Engineer: The target is a TusA family sulfurtransferase from Vibrio: MKLKQLDAKSVKCPDLTVVVRRFIFREIASDCVAHVITCEPLSTERISHMVHQLEWELLSQHVENGEYHFLIRKP

The starting nanobody, numbered sequentially along the chain, is: QVQLVESGGGLVQAGGSLRLSCAASGRTISTYTMGWFRQAPGKERDIVAAILGSSSIKYYADSVKGRFTISRDNAKNTVYLQMNSLKPEDTAVYYCNAQLPNTVTGGGYESWGQGTQVTVSS

The two are predicted to dock like this:
């Protein structure tokens, strides 16, 4: 599977990055893409920081209808 | 359950165009992540393009960016893949895929079509 989604709209800080990190480690193979959806307003700061620290690639981020959408590639 | 039927494949010369259709039935697909995957002989099934949930967000594999366009017609419950500037390396069986996301506590849903052959001659 090359693309997989996580609906994390029910998750608040501080748990958000732990949940997203765990999902990507467990469910996303190398060179595959995760689509993560959150509602937490600090998502952009928190997720982008985590992605950089883990040396994953943030392909895009987008806000639509109060939802924060992240496309993350796992090298 | 969602049933997916691909159509529009065929034989085309390099540089040509094809439009694939994926007709869905059983459920409306407006909130699903809809994708196109392809599998060449002896290769793994790889993602080509996707529309992410009910959003306007689209993903394209690097090898097809600028040449392929994915779209969704919710009124017809159908997803399309417009393939332009086709190359012999695009030769594969193309599969439509429908997904609902995993939640923090549970798995999602996934369904595949039977596939449609695309052959690009040099």
């Amino acid at each position: 599977m090359k693309l997989k989604q996580l609906d994390a709209k029910s998750v608040k800080c501080p748990d958000l990055t732990v949940v997203v990190r765990r999902f990507i480690f467990r469910e996303i193979a190398s060179d595959c893409v995760a689509h993560v959806i959150t509602c937490e307003p600090l998502s952009t700061e928190r997720i982008s920081h985590m992605v950089h620290q883990l040396e994953w690639e943030l392909l895009s981020q987008h806000v639509e209808n109060g939802e924060y959408h992240f496309l993350i590639r796992k090298p | 359950q969602v049933q997916l039927v691909e159509s529009g494949g065929g034989l085309v010369q390099a540089g040509g165009s094809l439009r694939l259709s994926c007709a869905a039935s059983g459920r409306t697909i407006s909130t699903y992540t809809m994708g196109w995957f392809r599998q060449a002989p002896g290769k793994e099934r790889d993602i080509v393009a996707a529309i992410l949930g009910s959003s306007s967000i689209k993903y394209y594999a690097d090898s097809v960016k600028g040449r392929f366009t994915i779209s969704r017609d919710n009124a017809k419950n159908t997803v399309y893949l417009q393939m332009n500037s086709l190359k012999p390396e695009d030769t594969a069986v193309y599969y439509c895929n429908a997904q609902l996301p995993n939640t923090v506590t549970g798995g999602g849903y996934e369904s595949w079509g039977q596939g449609t052959q695309v052959t690009v001659s040099s």

Every structure and binding effect here is predicted by computation rather than measured.

Engineer: Would ordering N102S give me a better predicted binder? It replaces Asn102 in the nanobody's CDR3.

Analyst: The starting design has no reliable pose, so Asn102 has no known contacts. Yes, the prediction is a better binder. Ser102 hydrogen-bonds to the backbone of target Gln5 and pairs backbone to backbone with Asp7, which probably anchors the loop. This becomes the running best.

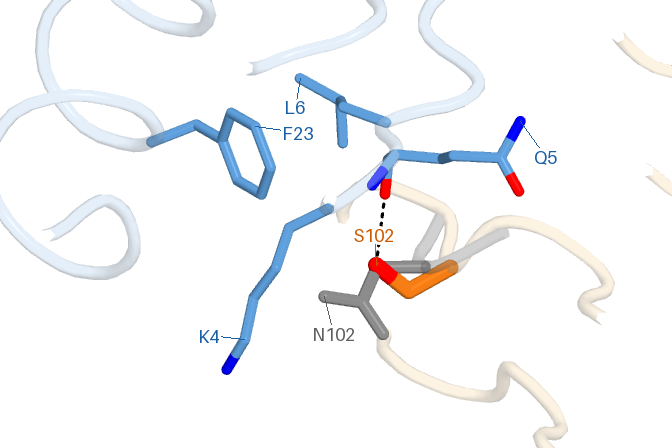
N102S near target Gln5, Leu6 and Phe23, with the old side chain gray, the new one orange and target residues blue. Here and below, any dashes link polar atoms that lie close in one sampled model; the text follows the consensus of the predictions, so the two can differ.

Engineer: In CDR2, Ser55 only grazes target Glu64 and His69. Does S55T improve or worsen modelled binding?

Analyst: It improves it. Thr55 rests against Glu64, its extra methyl probably filling a small gap. The mutation carries forward.

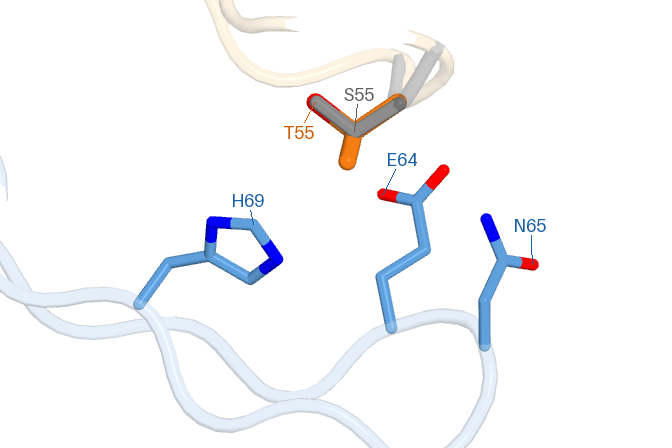
S55T near target Glu64 and His69.

Engineer: CDR1's Thr33 hydrogen-bonds and packs against target Gln5, while CDR3's Gln99 brushes target Leu3 and Gln5. Is T33H+Q99M predicted to bind less or more avidly than the running best?

Analyst: Much less avidly, with no dependable pose. Losing the threonine's hydrogen bond may matter, but the two mutations can't be separated.

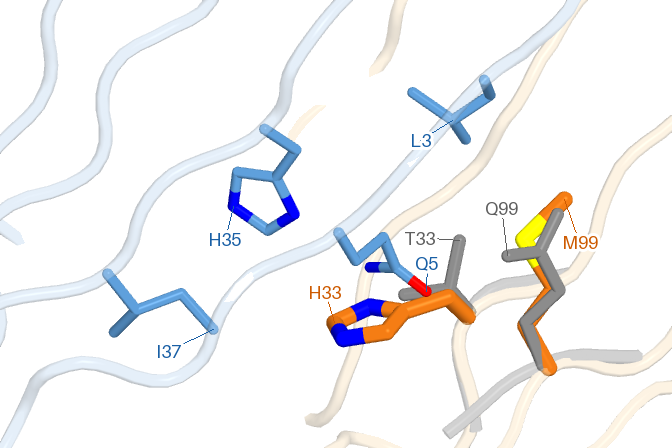
T33H+Q99M laid onto the earlier design's pose, near target Leu3 and Gln5.

Engineer: What's the predicted outcome of L52Y+S102F? CDR2's Leu52 lies against target His35 and Leu71, and Ser102 keeps its backbone bond to target Asp7.

Analyst: A large reduction in predicted binding, and the pose becomes uncertain. Either new ring could fit poorly, so the cause stays open.

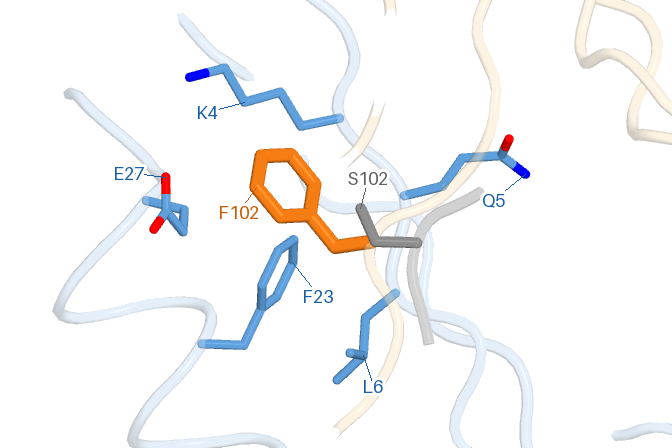
S102F near target Leu6, Phe23 and Glu27.

Engineer: CDR2's Ile57 contacts target His62 and His69, and Ser102 pairs with target Asp7. True or false: I57Y+S102H strengthens predicted binding.

Analyst: False; it gets far weaker. No convincing complex emerges, leaving no contacts to show which mutation is responsible.

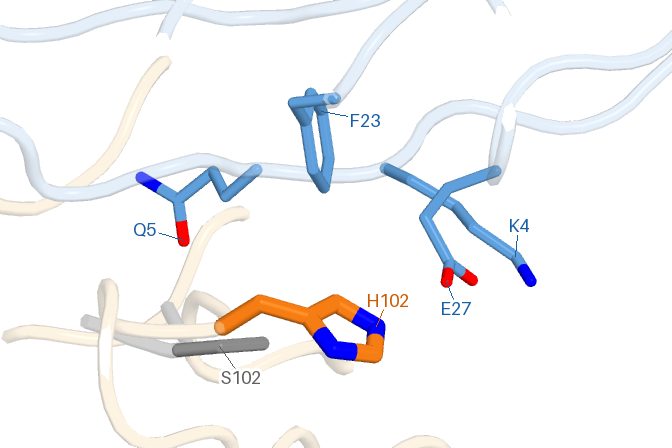
S102H near target Gln5, Phe23 and Glu27.

Engineer: I only have budget for predicted improvements. Does S102T, at that same serine beside target Asp7, qualify?

Analyst: It doesn't; expected binding is about flat. Thr102 makes backbone bonds with target Gln5 and Asp7 and touches Leu6, apparently without net benefit. Serine stays.

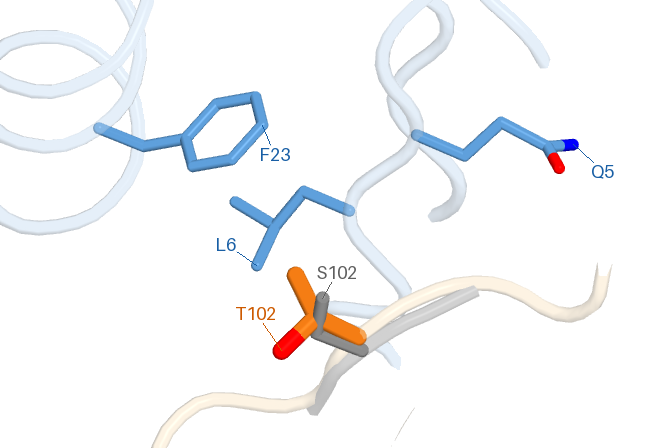
S102T near target Gln5, Leu6 and Phe23.

Engineer: Thr33 holds target Gln5, and Thr55 leans on target Glu64. Would ordering T33H+T55R give me a better predicted binder?

Analyst: No, a much worse one, without a trustworthy pose. Arginine might seem suited to a neighbouring glutamate, but its effect is hidden in the pair. Both designs containing T33H lose their pose, which casts suspicion on that mutation without isolating it.

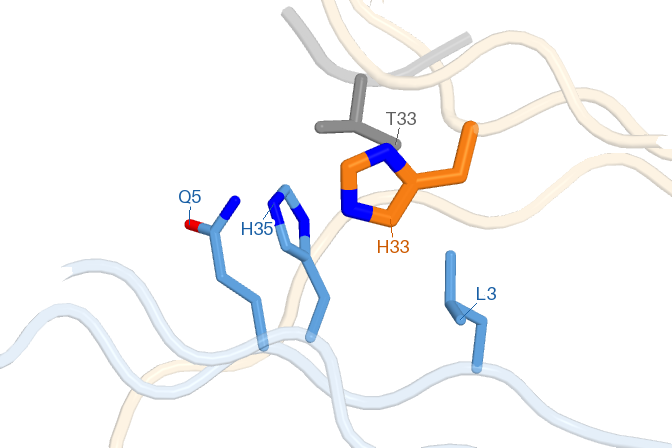
T33H near target Leu3, Gln5 and His35.

Engineer: CDR2's Ser56 hydrogen-bonds to target Glu64, and CDR3's Pro101 sits against target Gln5, Leu6 and Asp7. Does S56E+P101A improve or worsen computed binding?

Analyst: It worsens it sharply, and no clear pose remains. The new glutamate could repel Glu64, while alanine could loosen CDR3.

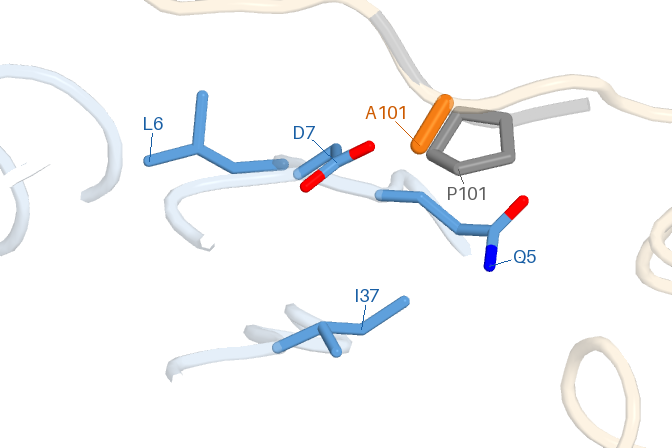
P101A near target Gln5, Leu6 and Asp7.

Engineer: T55S+P101A trims the threonine touching target Glu64 and the proline touching target Gln5 to Asp7. Should it bind less or more avidly than the running best?

Analyst: Far less avidly, by prediction, again with no settled pose. It undoes an earlier gain and repeats P101A, so both may contribute.

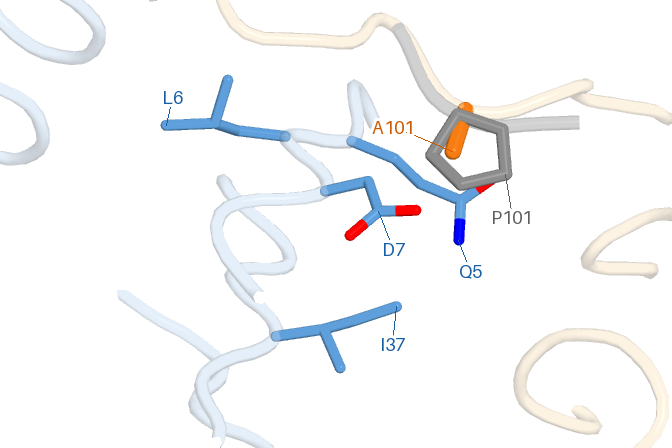
P101A beside target Gln5, Leu6, Asp7 and Ile37.

Engineer: CDR2's Tyr59 contacts target Val33 and Leu71, and CDR3's Thr103 contacts target Asp7. What's the modelled outcome of Y59F+T103N?

Analyst: A steep reduction in modelled binding, although a pose survives. Phe59 keeps Leu71 and trades Val33 for target Leu59, while Asn103 still touches Asp7. These modest changes don't explain the size of the drop.

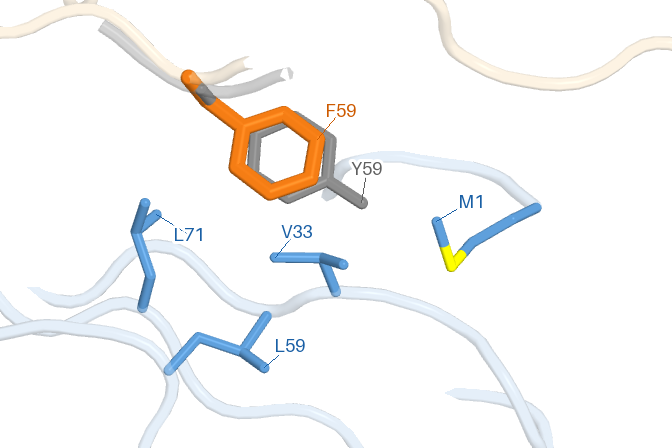
Y59F near target Val33, Leu59 and Leu71.

Engineer: Take the same tyrosine on target Val33 and Leu71, and the same threonine on Asp7. True or false: Y59V+T103W strengthens predicted binding.

Analyst: False; it becomes much weaker, and the complex can't be placed reliably. Valine may fall short of the hydrophobic patch, or tryptophan may crowd Asp7.

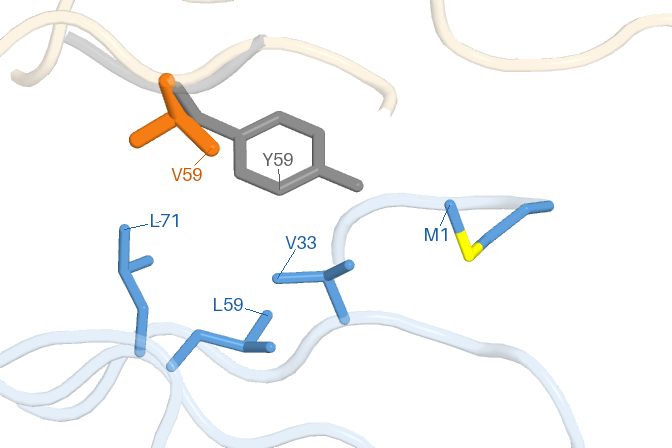
Y59V laid onto the earlier design's pose, near target Val33 and Leu71.

Engineer: T55Y replaces the threonine resting on target Glu64. Does it qualify for my budget as a predicted improvement?

Analyst: It doesn't; predicted binding falls a long way. Tyr55 reaches target His35, Ile37 and His69, and the pose shifts. The nanobody gains contacts with target Met1 and Leu59, but its Thr33 loses Gln5 and its Asp46 loses a hydrogen bond to Met1. The ring seems to fit only by displacing useful interactions.

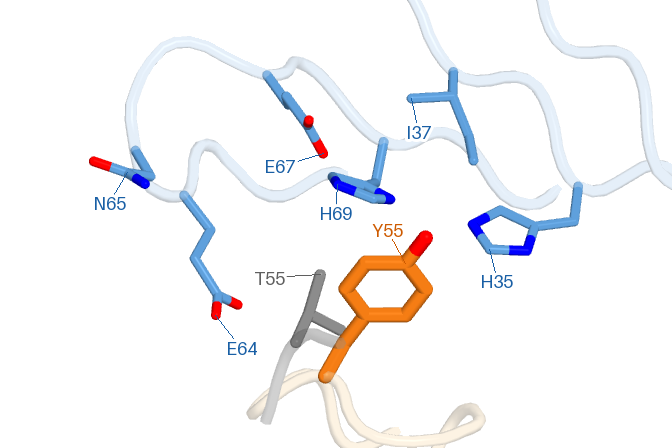
T55Y near target His35, Ile37, Glu64 and His69.

Engineer: Would ordering P101A alone, removing the proline against target Gln5, Leu6 and Asp7, give me a better predicted binder?

Analyst: No, a far worse one. Ala101 keeps Gln5 and Asp7 but loses Leu6. The nanobody's Thr103 also leaves Asp7, and its Tyr59 moves from target Val33 to Leu59. Proline probably supplies both packing and loop rigidity, and its loss could account for both earlier P101A results.

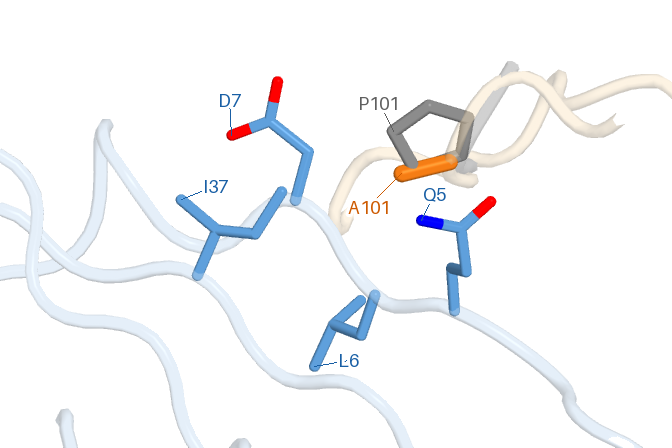
P101A with target Gln5, Leu6 and Asp7.

Engineer: Leu52 touches target His35 and Leu71, and Ser56 hydrogen-bonds to target Glu64. Does L52F+S56T improve or worsen expected binding?

Analyst: It improves it. Phe52 keeps both contacts and adds target Leu3, while Thr56 retains the hydrogen bonds and also packs against Glu64. Elsewhere, Ser102 gains a backbone bond to target Gln5, and framework Ile47 loses one to target Met1. Fuller packing probably helps, though neither mutation can take sole credit. This is the new running best.

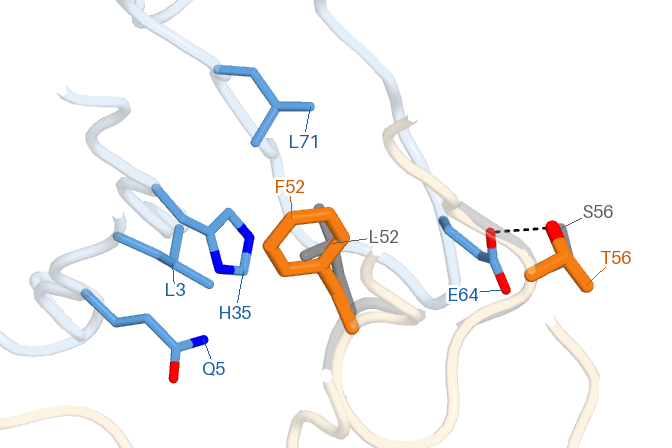
L52F+S56T near target Leu3, His35, Glu64 and Leu71.

Engineer: Ile57 lies on target His62 and His69, while CDR3's Asn97 has no consistent target contact. Is I57V+N97T predicted to bind less or more avidly than the running best?

Analyst: Much less avidly, with no credible pose. Valine may cover the histidines less well, or Asn97 may support the loop from within.

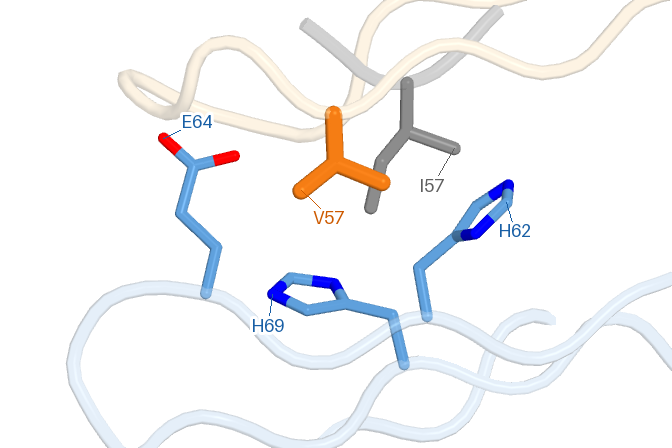
I57V near target His62, Glu64 and His69.

Engineer: What's the predicted outcome of I57F+S102R? Ile57 has those two histidine contacts, and Ser102 has backbone bonds to target Gln5 and Asp7.

Analyst: An improvement in predicted binding. Phe57 spreads across target Ser60, Gln61, His62, His69 and Leu71. Arg102 gives up the Gln5 bond but keeps Asp7, touches Leu6 and forms a salt bridge with target Glu27. Ile47 regains its Met1 bond, while Tyr59 loses Val33. Broader packing and charge pairing could each help, and both mutations are kept.

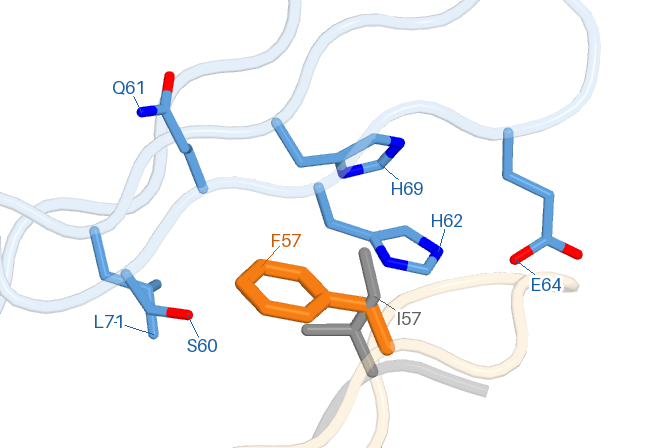
I57F near target Ser60, Gln61, His62, His69 and Leu71.

Engineer: Which design is best overall?

Analyst: That one, with a confident modelled interface and far better predicted binding than the start. It carries L52F+S55T+S56T+I57F+S102R: QVQLVESGGGLVQAGGSLRLSCAASGRTISTYTMGWFRQAPGKERDIVAAIFGSTTFKYYADSVKGRFTISRDNAKNTVYLQMNSLKPEDTAVYYCNAQLPRTVTGGGYESWGQGTQVTVSS

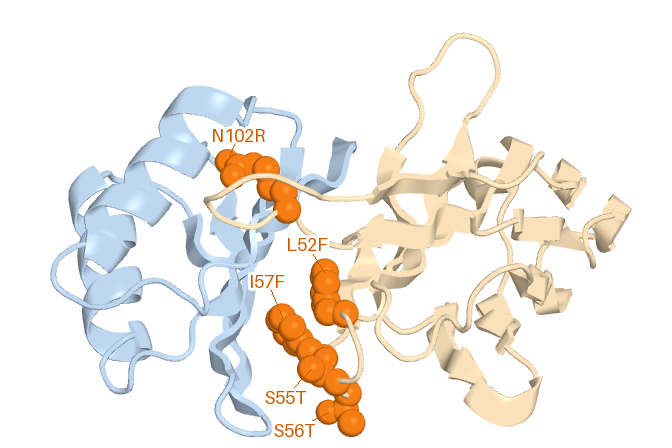
The final complex, with the target pale blue, the nanobody pale orange and side chains that differ from the start as orange spheres.

Engineer: What does this target want from a binder?

Analyst: The predictions favor aromatic packing on its strands, with nanobody Phe52, Phe57 and Tyr59 converging on target Leu71. Beside target Glu64, they favor compact threonines at 55 and 56, the latter supplying hydrogen bonds.

Along the target's N-terminal stretch, framework Asp46 and Ile47 hold Met1, Thr33 holds Gln5, and Pro101 and Thr103 pack around Asp7. Position 102 pairs with Asp7 through its backbone and accepts serine, threonine or arginine, the last reaching target Glu27. The gains at 52, 56 and 57, and from arginine at 102, come only from paired mutations.

The clearest things to avoid are alanine at 101 and tyrosine at 55. Histidine at 33, tyrosine at 52 or 57, valine at 57, glutamate at 56, rings at 102 and changes at 59 or 103 also fare poorly in the predictions, but always alongside another mutation.